A nanobody against a DNA-binding response regulator

A lysine stands on a helix of the target, a DNA-binding response regulator from Gammaproteobacteria, offering both a positive tip and a long, greasy stem. The starting nanobody gathers side chains around it. Every structure and effect here is computational: a prediction, not an assay, decides each outcome.

The target sequence, possibly one domain of the protein: MTSAVAAPRILVVDDHRKIRDPLAVYLRRHEFEVRTAEDAAGMWQLLRQQAFDVIVLDVMLPDGDGFELCSRLHRREKIPVILLTARDTCADRVRGLDIGADDYVTKPFEPRELVGYVGAALA

The starting nanobody: QVQLQESGGGLVQAGGSLRLSCKASGITLSTYINTWYRQAPGKERELVALIFQSGFTLTVDSVKGRFTISRDNVQNTVYLEMNNLKPEDTAVYYCNAFNEATKEDYWGQGTQVTVSS

The predicted pose of the binder on its target:
Amino acid sequence: MTSAVAAPRILVVDDHRKIRDPLAVYLRRHEFEVRTAEDAAGMWQLLRQQAFDVIVLDVMLPDGDGFELCSRLHRREKIPVILLTARDTCADRVRGLDIGADDYVTKPFEPRELVGYVGAALA
Amino acid sequence: QVQLQESGGGLVQAGGSLRLSCKASGITLSTYINTWYRQAPGKERELVALIFQSGFTLTVDSVKGRFTISRDNVQNTVYLEMNNLKPEDTAVYYCNAFNEATKEDYWGQGTQVTVSS
Repeated sequence: MTSAVAAPRILVVDDHRKIRDPLAVYLRRHEFEVRTAEDAAGMWQLLRQQAFDVIVLDVMLPDGDGFELCSRLHRREKIPVILLTARDTCADRVRGLDIGADDYVTKPFEPRELVGYVGAALA
Repeated sequence: QVQLQESGGGLVQAGGSLRLSCKASGITLSTYINTWYRQAPGKERELVALIFQSGFTLTVDSVKGRFTISRDNVQNTVYLEMNNLKPEDTAVYYCNAFNEATKEDYWGQGTQVTVSS
């Protein structure tokens, strides 16, 4: 195994630049390689182009439902998925657990909170 | 109604300093992520620095060590202290207040910063 020194590769999918940009800045400072997509189509395109170690996925995308996308990813890939959700309601938590999401982050959040979730998902 | 009012821009020599201010009315800035963006002619608007509700700050690498963002919750004002300015810092600087949970997204009018060599 010769890729142990390679930075973990994180895909951040969120349609708000004001979420994507700060996350990318902070994650890169923590030695992660980060790519971003603004919608589900962009996510699938990047997944076809390269491998990722963790996906951070917004539930509300303009062209898709993050819960449904997480379910499709879980069936096809072994990549951990962290969902970003606007509310931490009981219904949303139950649905996420039913589809196999690895964790949730409620908005608003700070990038330093997400680093912890990403680290846990990589372990 | 919500207004973000930027001030403190202007013409300055390279190596100089400016302090930008963004005073808010109609909202409490500390309940939003407060961000300074800048846009140079012909370029996309880019992130410069931001301060979270908690007071946690981030500054992009190109200005790290030279620019500092801060917030005065009593005056409901966000600042951008800019030191050791360079010609490449020339841009219109915009103040933004954003809350992702509510989708509230407020922008100031922009203030011009011009750094002469």

Numbering runs sequentially along each chain, not by an antibody scheme. The lysine is target K18, met by the binder's N96, F98, D105 and W107. The binder's CDR2 loop lies across target P22, Y26 and E110 through R112, while CDR3 reaches target H16, I19 and K107. Each step makes substitutions in the baseline, the best design so far.

1. What does E100Q do in CDR3? The design is predicted to bind far better, and it becomes the baseline. The glutamate touched target I19 and formed a salt bridge with K107, but sat near the like charge of D14. Glutamine packs against target P108 and F109 and hydrogen-bonds to the F109 backbone, while binder Y37 gains contact with target K18. A neutral amide probably suits this spot because it can donate a hydrogen bond and escapes the repulsion.

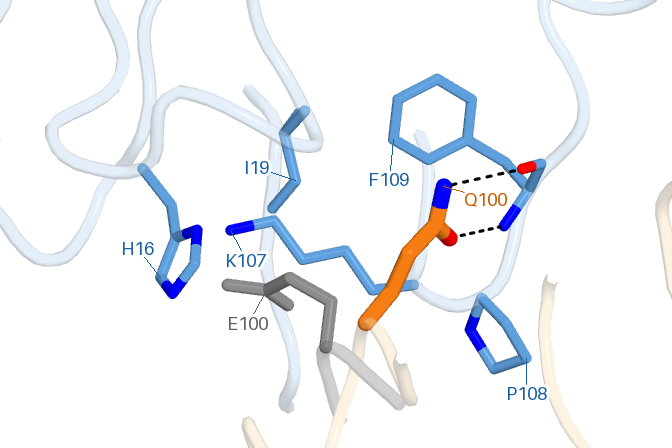
E100Q, with the old side chain in gray, the new one in orange, and target H16, I19, K107, P108 and F109 in blue. The close-ups each come from a single predicted structure, whose polar contacts are dashed; the discussion ignores those that don't recur across predictions.

2. How does CDR2 take S54R? Predicted binding is worse. Serine hydrogen-bonded to target E110 and R112. Arginine forms a salt bridge with target E113 and keeps hold of E110 through packing and a backbone hydrogen bond, but loses R112. The new charge pair apparently does not pay for replacing a small hydroxyl.

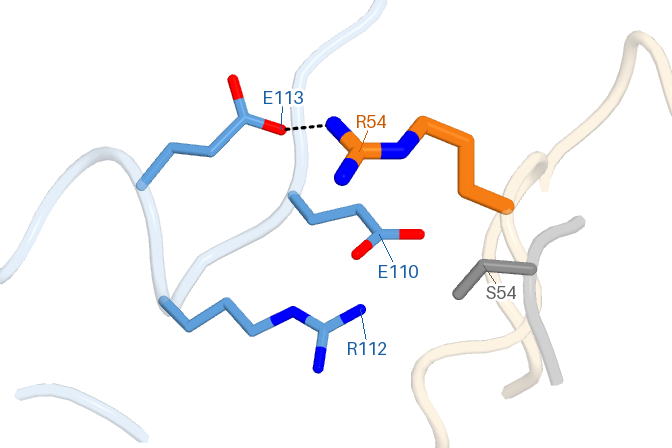
S54R beside target E110, R112 and E113.

3. What follows from Q100E+K103G in CDR3? The pair is predicted to bind far worse. Glutamate touches target I19, K107 and P108 but lacks the backbone bond to F109. Glycine gives up the lysine's packing on target H16, along with its uncomfortable closeness to K107. Undoing step 1 is a plausible cause, though the substitutions are not separated here.

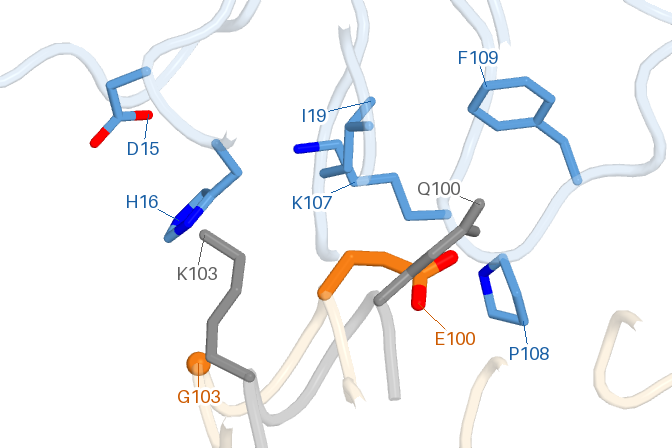
Q100E+K103G near target H16, I19, K107, P108 and F109.

4. What about F56H+N96M, in CDR2 and CDR3 respectively? Binding is predicted to be far worse. Binder F56 lay against target Y26 and R112, and N96 against K18. The variant cannot be placed reliably on the target, so there are no new contacts to explain the loss or assign it to either substitution.

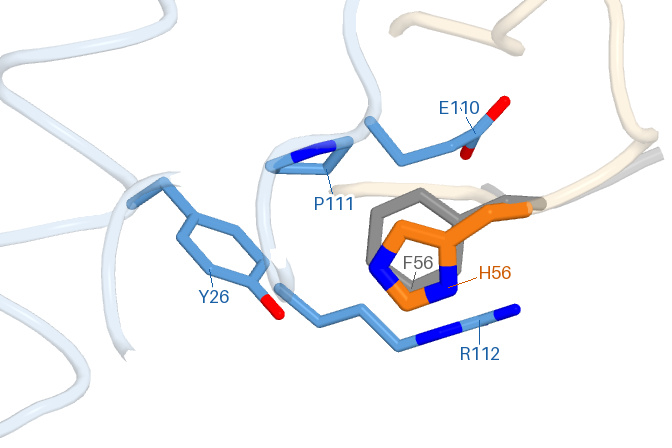
F56H with target Y26, E110, P111 and R112.

5. Where does F98T in CDR3 lead? It leads to a design predicted to bind far worse. Threonine touches target H16 and K18, just as phenylalanine did, and binder K103 even gains salt bridges to target D14 and D58, although binder S54 loses its bond to R112. A small polar side chain probably covers these neighbors less fully than a ring.

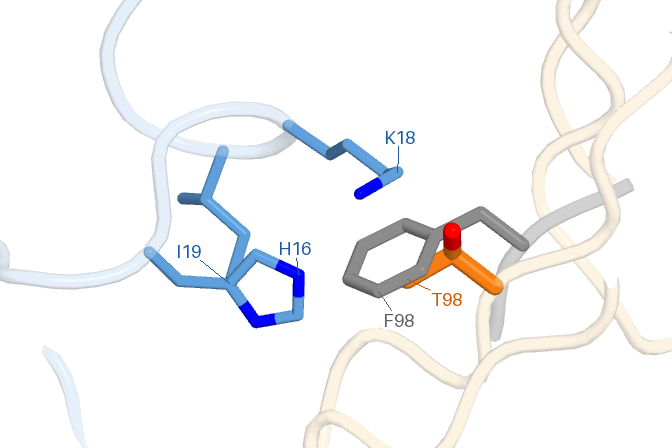
F98T beside target H16, K18 and I19.

6. And F98L at the same position? This too is predicted to bind far worse. Leucine keeps target H16 and K18 and adds I19, while binder K103 gains bonds to target D14 and H16. The contacts do not explain the drop. Perhaps the flat ring fits here in a way that hydrophobicity alone does not reproduce.

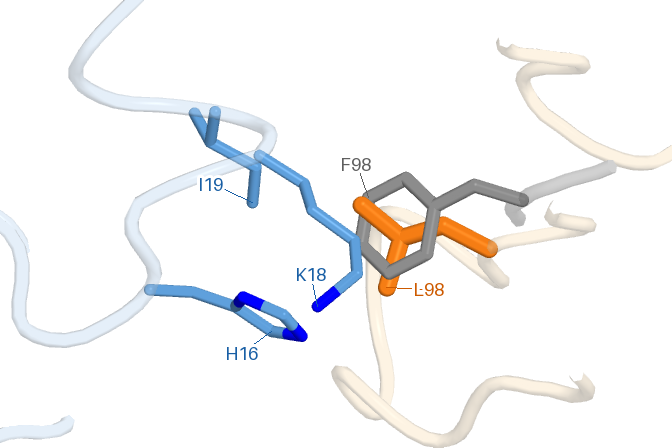
F98L beside target H16, K18 and I19.

7. What comes of F52A in CDR2? The prediction is for worse binding. Phenylalanine rested on target E110 and P111, whereas alanine reaches only E110. Binder F56 picks up both residues, apparently without making up the loss. Aromatic rings pack well on proline, which may be what the shorter side chain forfeits.

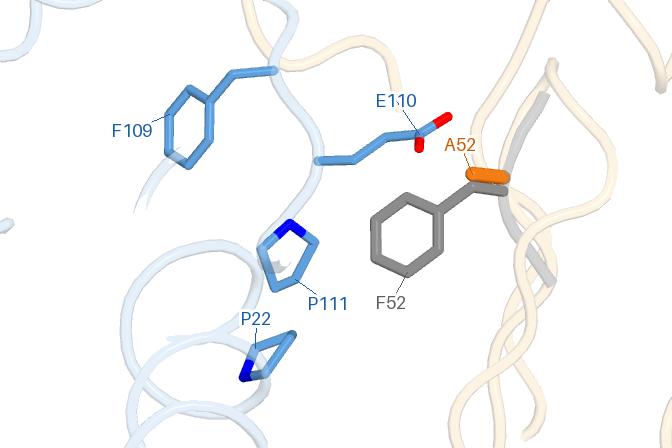
F52A near target P22, F109, E110 and P111.

8. How does F52R+D105E fare? It is predicted to bind far worse. The pair removes the CDR2 ring from target E110 and P111 and lengthens the CDR3 acid that formed a salt bridge with target K18. No dependable arrangement of the complex emerges, so either substitution, or both, could be responsible.

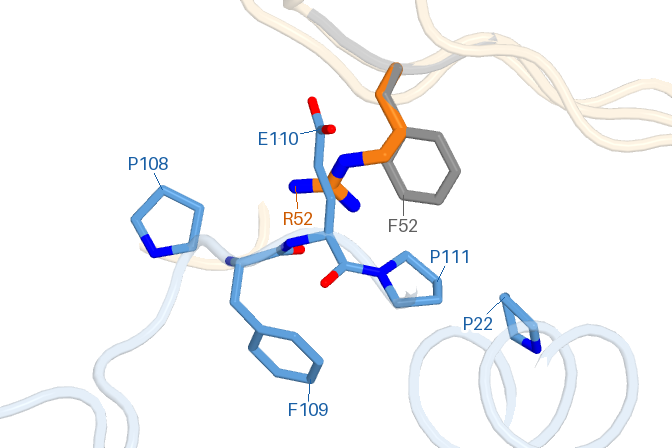
F52R, laid onto the baseline's pose, with target P22, P108, F109, E110 and P111.

9. What happens with F52Y+S54T in CDR2? The design is predicted to bind better, and both substitutions enter the baseline. Tyrosine preserves the ring's contact with target E110 and P111. Threonine keeps the hydrogen bond to E110 and adds packing there, though the bond to R112 goes. Binder F56 also spreads onto target E110 and P111. A snugger fit is plausible, but neither substitution can claim it alone.

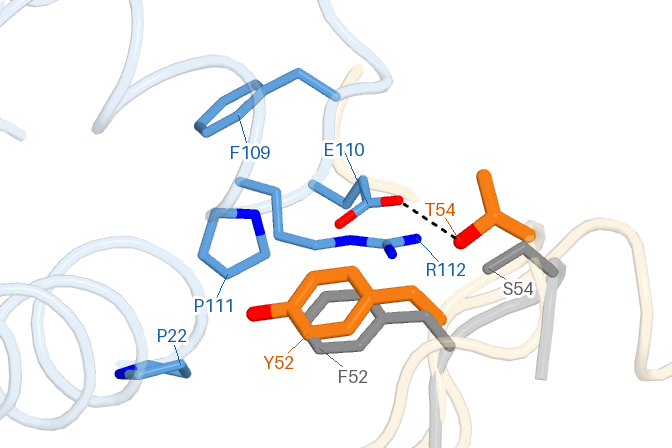
F52Y+S54T near target F109, E110, P111 and R112.

10. What is the effect of L58Y in CDR2? Predicted binding becomes far worse. Leucine nestled among target P22, V25 and Y26, and tyrosine loses Y26. Binder T59 also loses its backbone bond to target R29, and binder D105 its packing on K18. The larger ring seems to fit this helical surface poorly and unsettle other contacts.

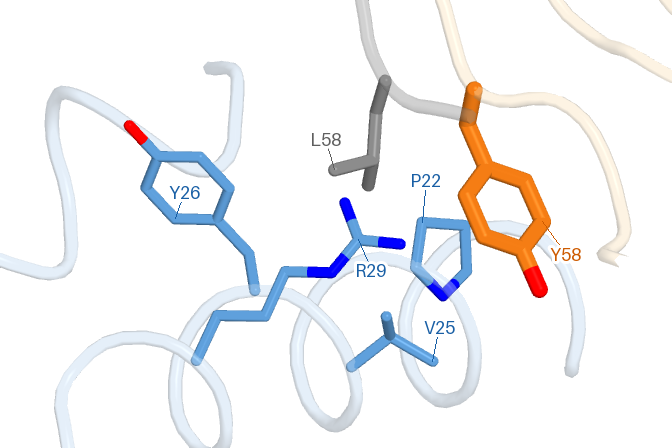
L58Y against target P22, V25, Y26 and R29.

11. What does Q100L bring to CDR3? The variant is predicted to bind far worse. In the current baseline, glutamine touches target I19, K107, P108 and F109. Leucine retains only I19 and P108, and its side chain cannot hydrogen-bond to the F109 backbone. This suggests that the gain in step 1 involves the amide itself as well as the removal of a charge.

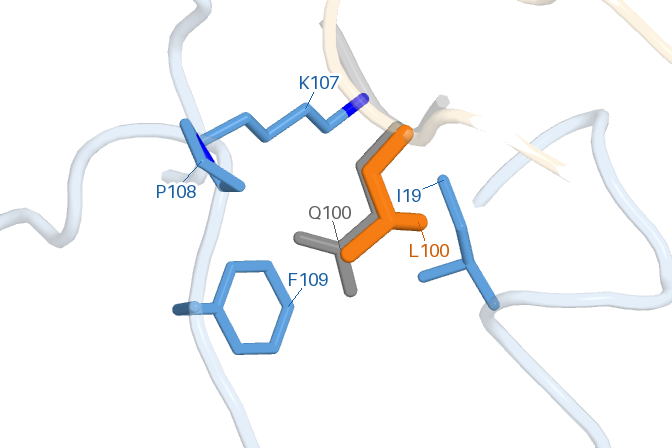
Q100L beside target I19, K107, P108 and F109.

12. How does the CDR2 substitution F56D turn out? Far worse binding is predicted. The ring packed against target Y26, E110, P111 and R112. Aspartate trades all that for a salt bridge with R112 and a position near the like charge of E110. Despite its charged residues, this patch appears to want nonpolar cover.

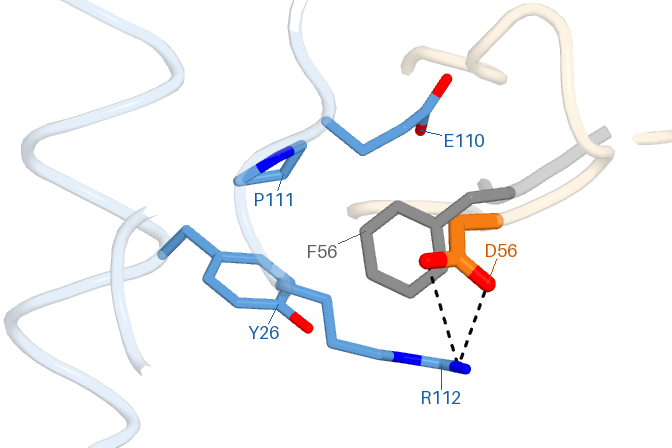
F56D among target Y26, E110, P111 and R112.

13. And what of F56L+T59G, also in CDR2? Predicted binding is about the same, so the baseline stays. Leucine reaches the same target residues as phenylalanine, suggesting that an aromatic ring is not essential here. Glycine keeps the hydrogen bond to target R29, which uses the binder's backbone and needs no side chain.

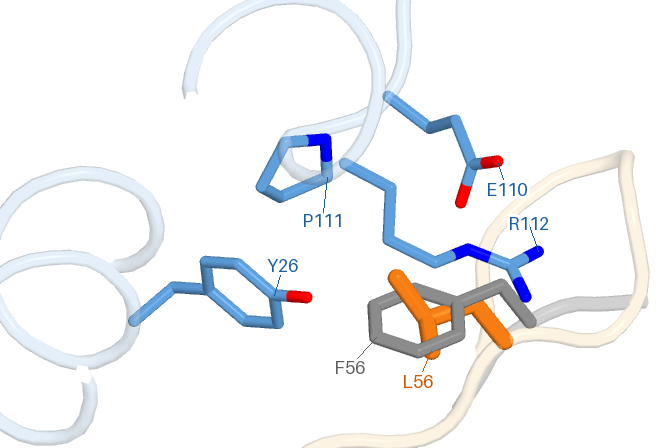
F56L among target Y26, E110, P111 and R112.

14. What do Q53E+K103G do together? They are predicted to bind better, and both are carried forward. In CDR2, glutamine only grazed target P108, whereas glutamate packs against it. In CDR3, glycine surrenders most of the contact with target H16 but removes a positive charge near K107, and binder Q100 loses touch with target I19. Closer packing or reduced repulsion could explain the gain. K103G is evidently tolerable, which points toward Q100E as the trouble in step 3.

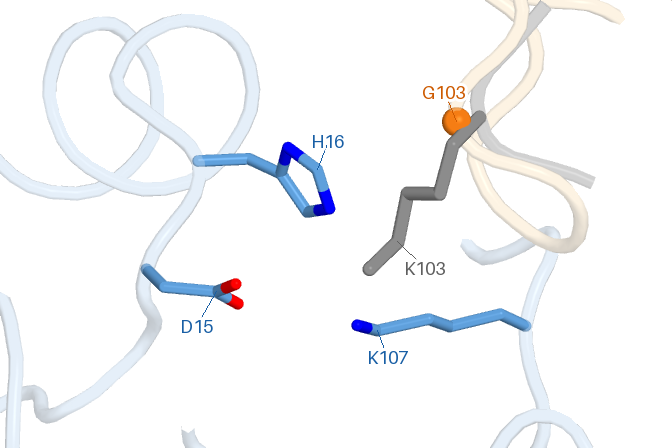
K103G near target D15, H16 and K107.

15. Where does Y52W+Q100E take the design? It is predicted to bind far worse. Tryptophan keeps target E110 and P111 and adds P22. Glutamate forms a salt bridge with target K107, but leaves P108 and F109 and sits near the acidic D14 and D58. Binder Y37 and E53 also lose their contacts. The pattern echoes the starting design and implicates the glutamate, although tryptophan is not tested alone.

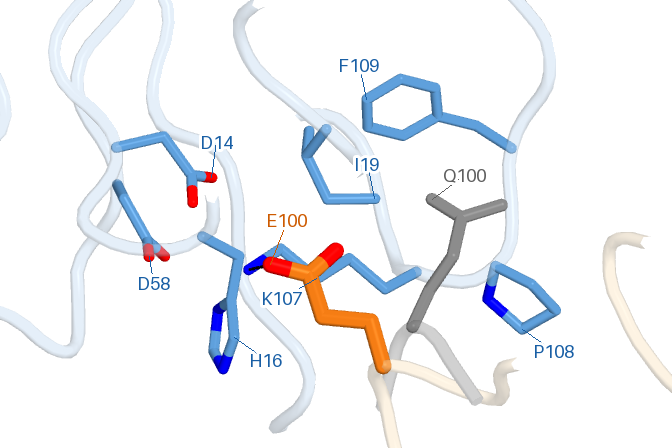
Q100E with target D14, H16, I19, D58, K107, P108 and F109.

16. What results from N96Y+F98I in CDR3? Predicted binding is essentially unchanged, and the baseline stands. Tyrosine packs on target K18, as asparagine did. Isoleucine keeps I19 but loses H16 and K18, and binder D105 loses its salt bridge to K18. Given steps 5 and 6, the new ring at 96 may compensate for the one removed at 98, though the pair cannot establish that.

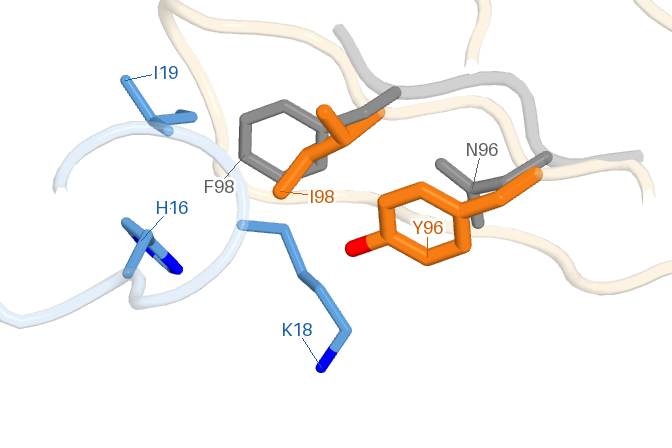
N96Y+F98I beside target H16, K18 and I19.

17. How about F56Y+F98L, spanning CDR2 and CDR3? The design is predicted to bind worse. Tyrosine preserves the packing on target Y26, E110, P111 and R112, while leucine keeps K18 and I19 but loses H16. Step 6 makes leucine the likelier cause, leaving the tyrosine's own effect unknown.

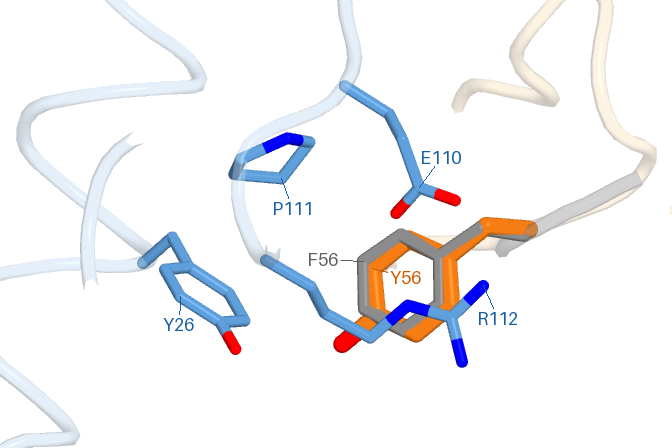
F56Y among target Y26, E110, P111 and R112.

The best design is the baseline from step 14, carrying F52Y+Q53E+S54T+E100Q+K103G. It is predicted to bind far better than the starting nanobody, with a confidently modelled interface.

Its sequence: QVQLQESGGGLVQAGGSLRLSCKASGITLSTYINTWYRQAPGKERELVALIYETGFTLTVDSVKGRFTISRDNVQNTVYLEMNNLKPEDTAVYYCNAFNQATGEDYWGQGTQVTVSS

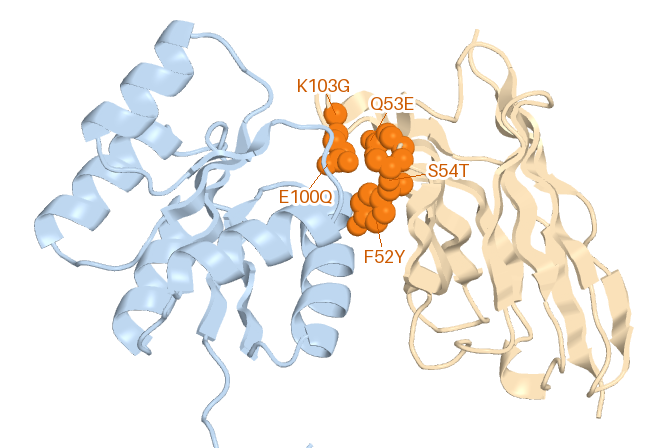
The final complex, with the target in pale blue, the binder in pale orange, and side chains that differ from the start as orange spheres.

What, then, does this target want? Most clearly, the predictions favor glutamine at binder position 100, a neutral amide that can bond to the backbone of target F109. They favor phenylalanine at 98 against target H16, K18 and I19, with binder Y37, N96, D105 and W107 completing the surroundings of K18.

In CDR2, they favor an aromatic ring at 52 on target P111, a small hydroxyl side chain at 54 for E110, a sizeable hydrophobe at 56 between Y26 and R112, and leucine at 58 against P22, V25 and Y26. Binder position 59 contributes its backbone to target R29, which also pairs with framework D61. Glutamate at 53 and glycine at 103 are favored as a pair.

The predictions argue against an acid or leucine at 100, threonine or leucine at 98, alanine at 52, arginine at 54, aspartate at 56 and tyrosine at 58. Above all, they discourage trading close packing or a well-placed hydrogen bond for a salt bridge.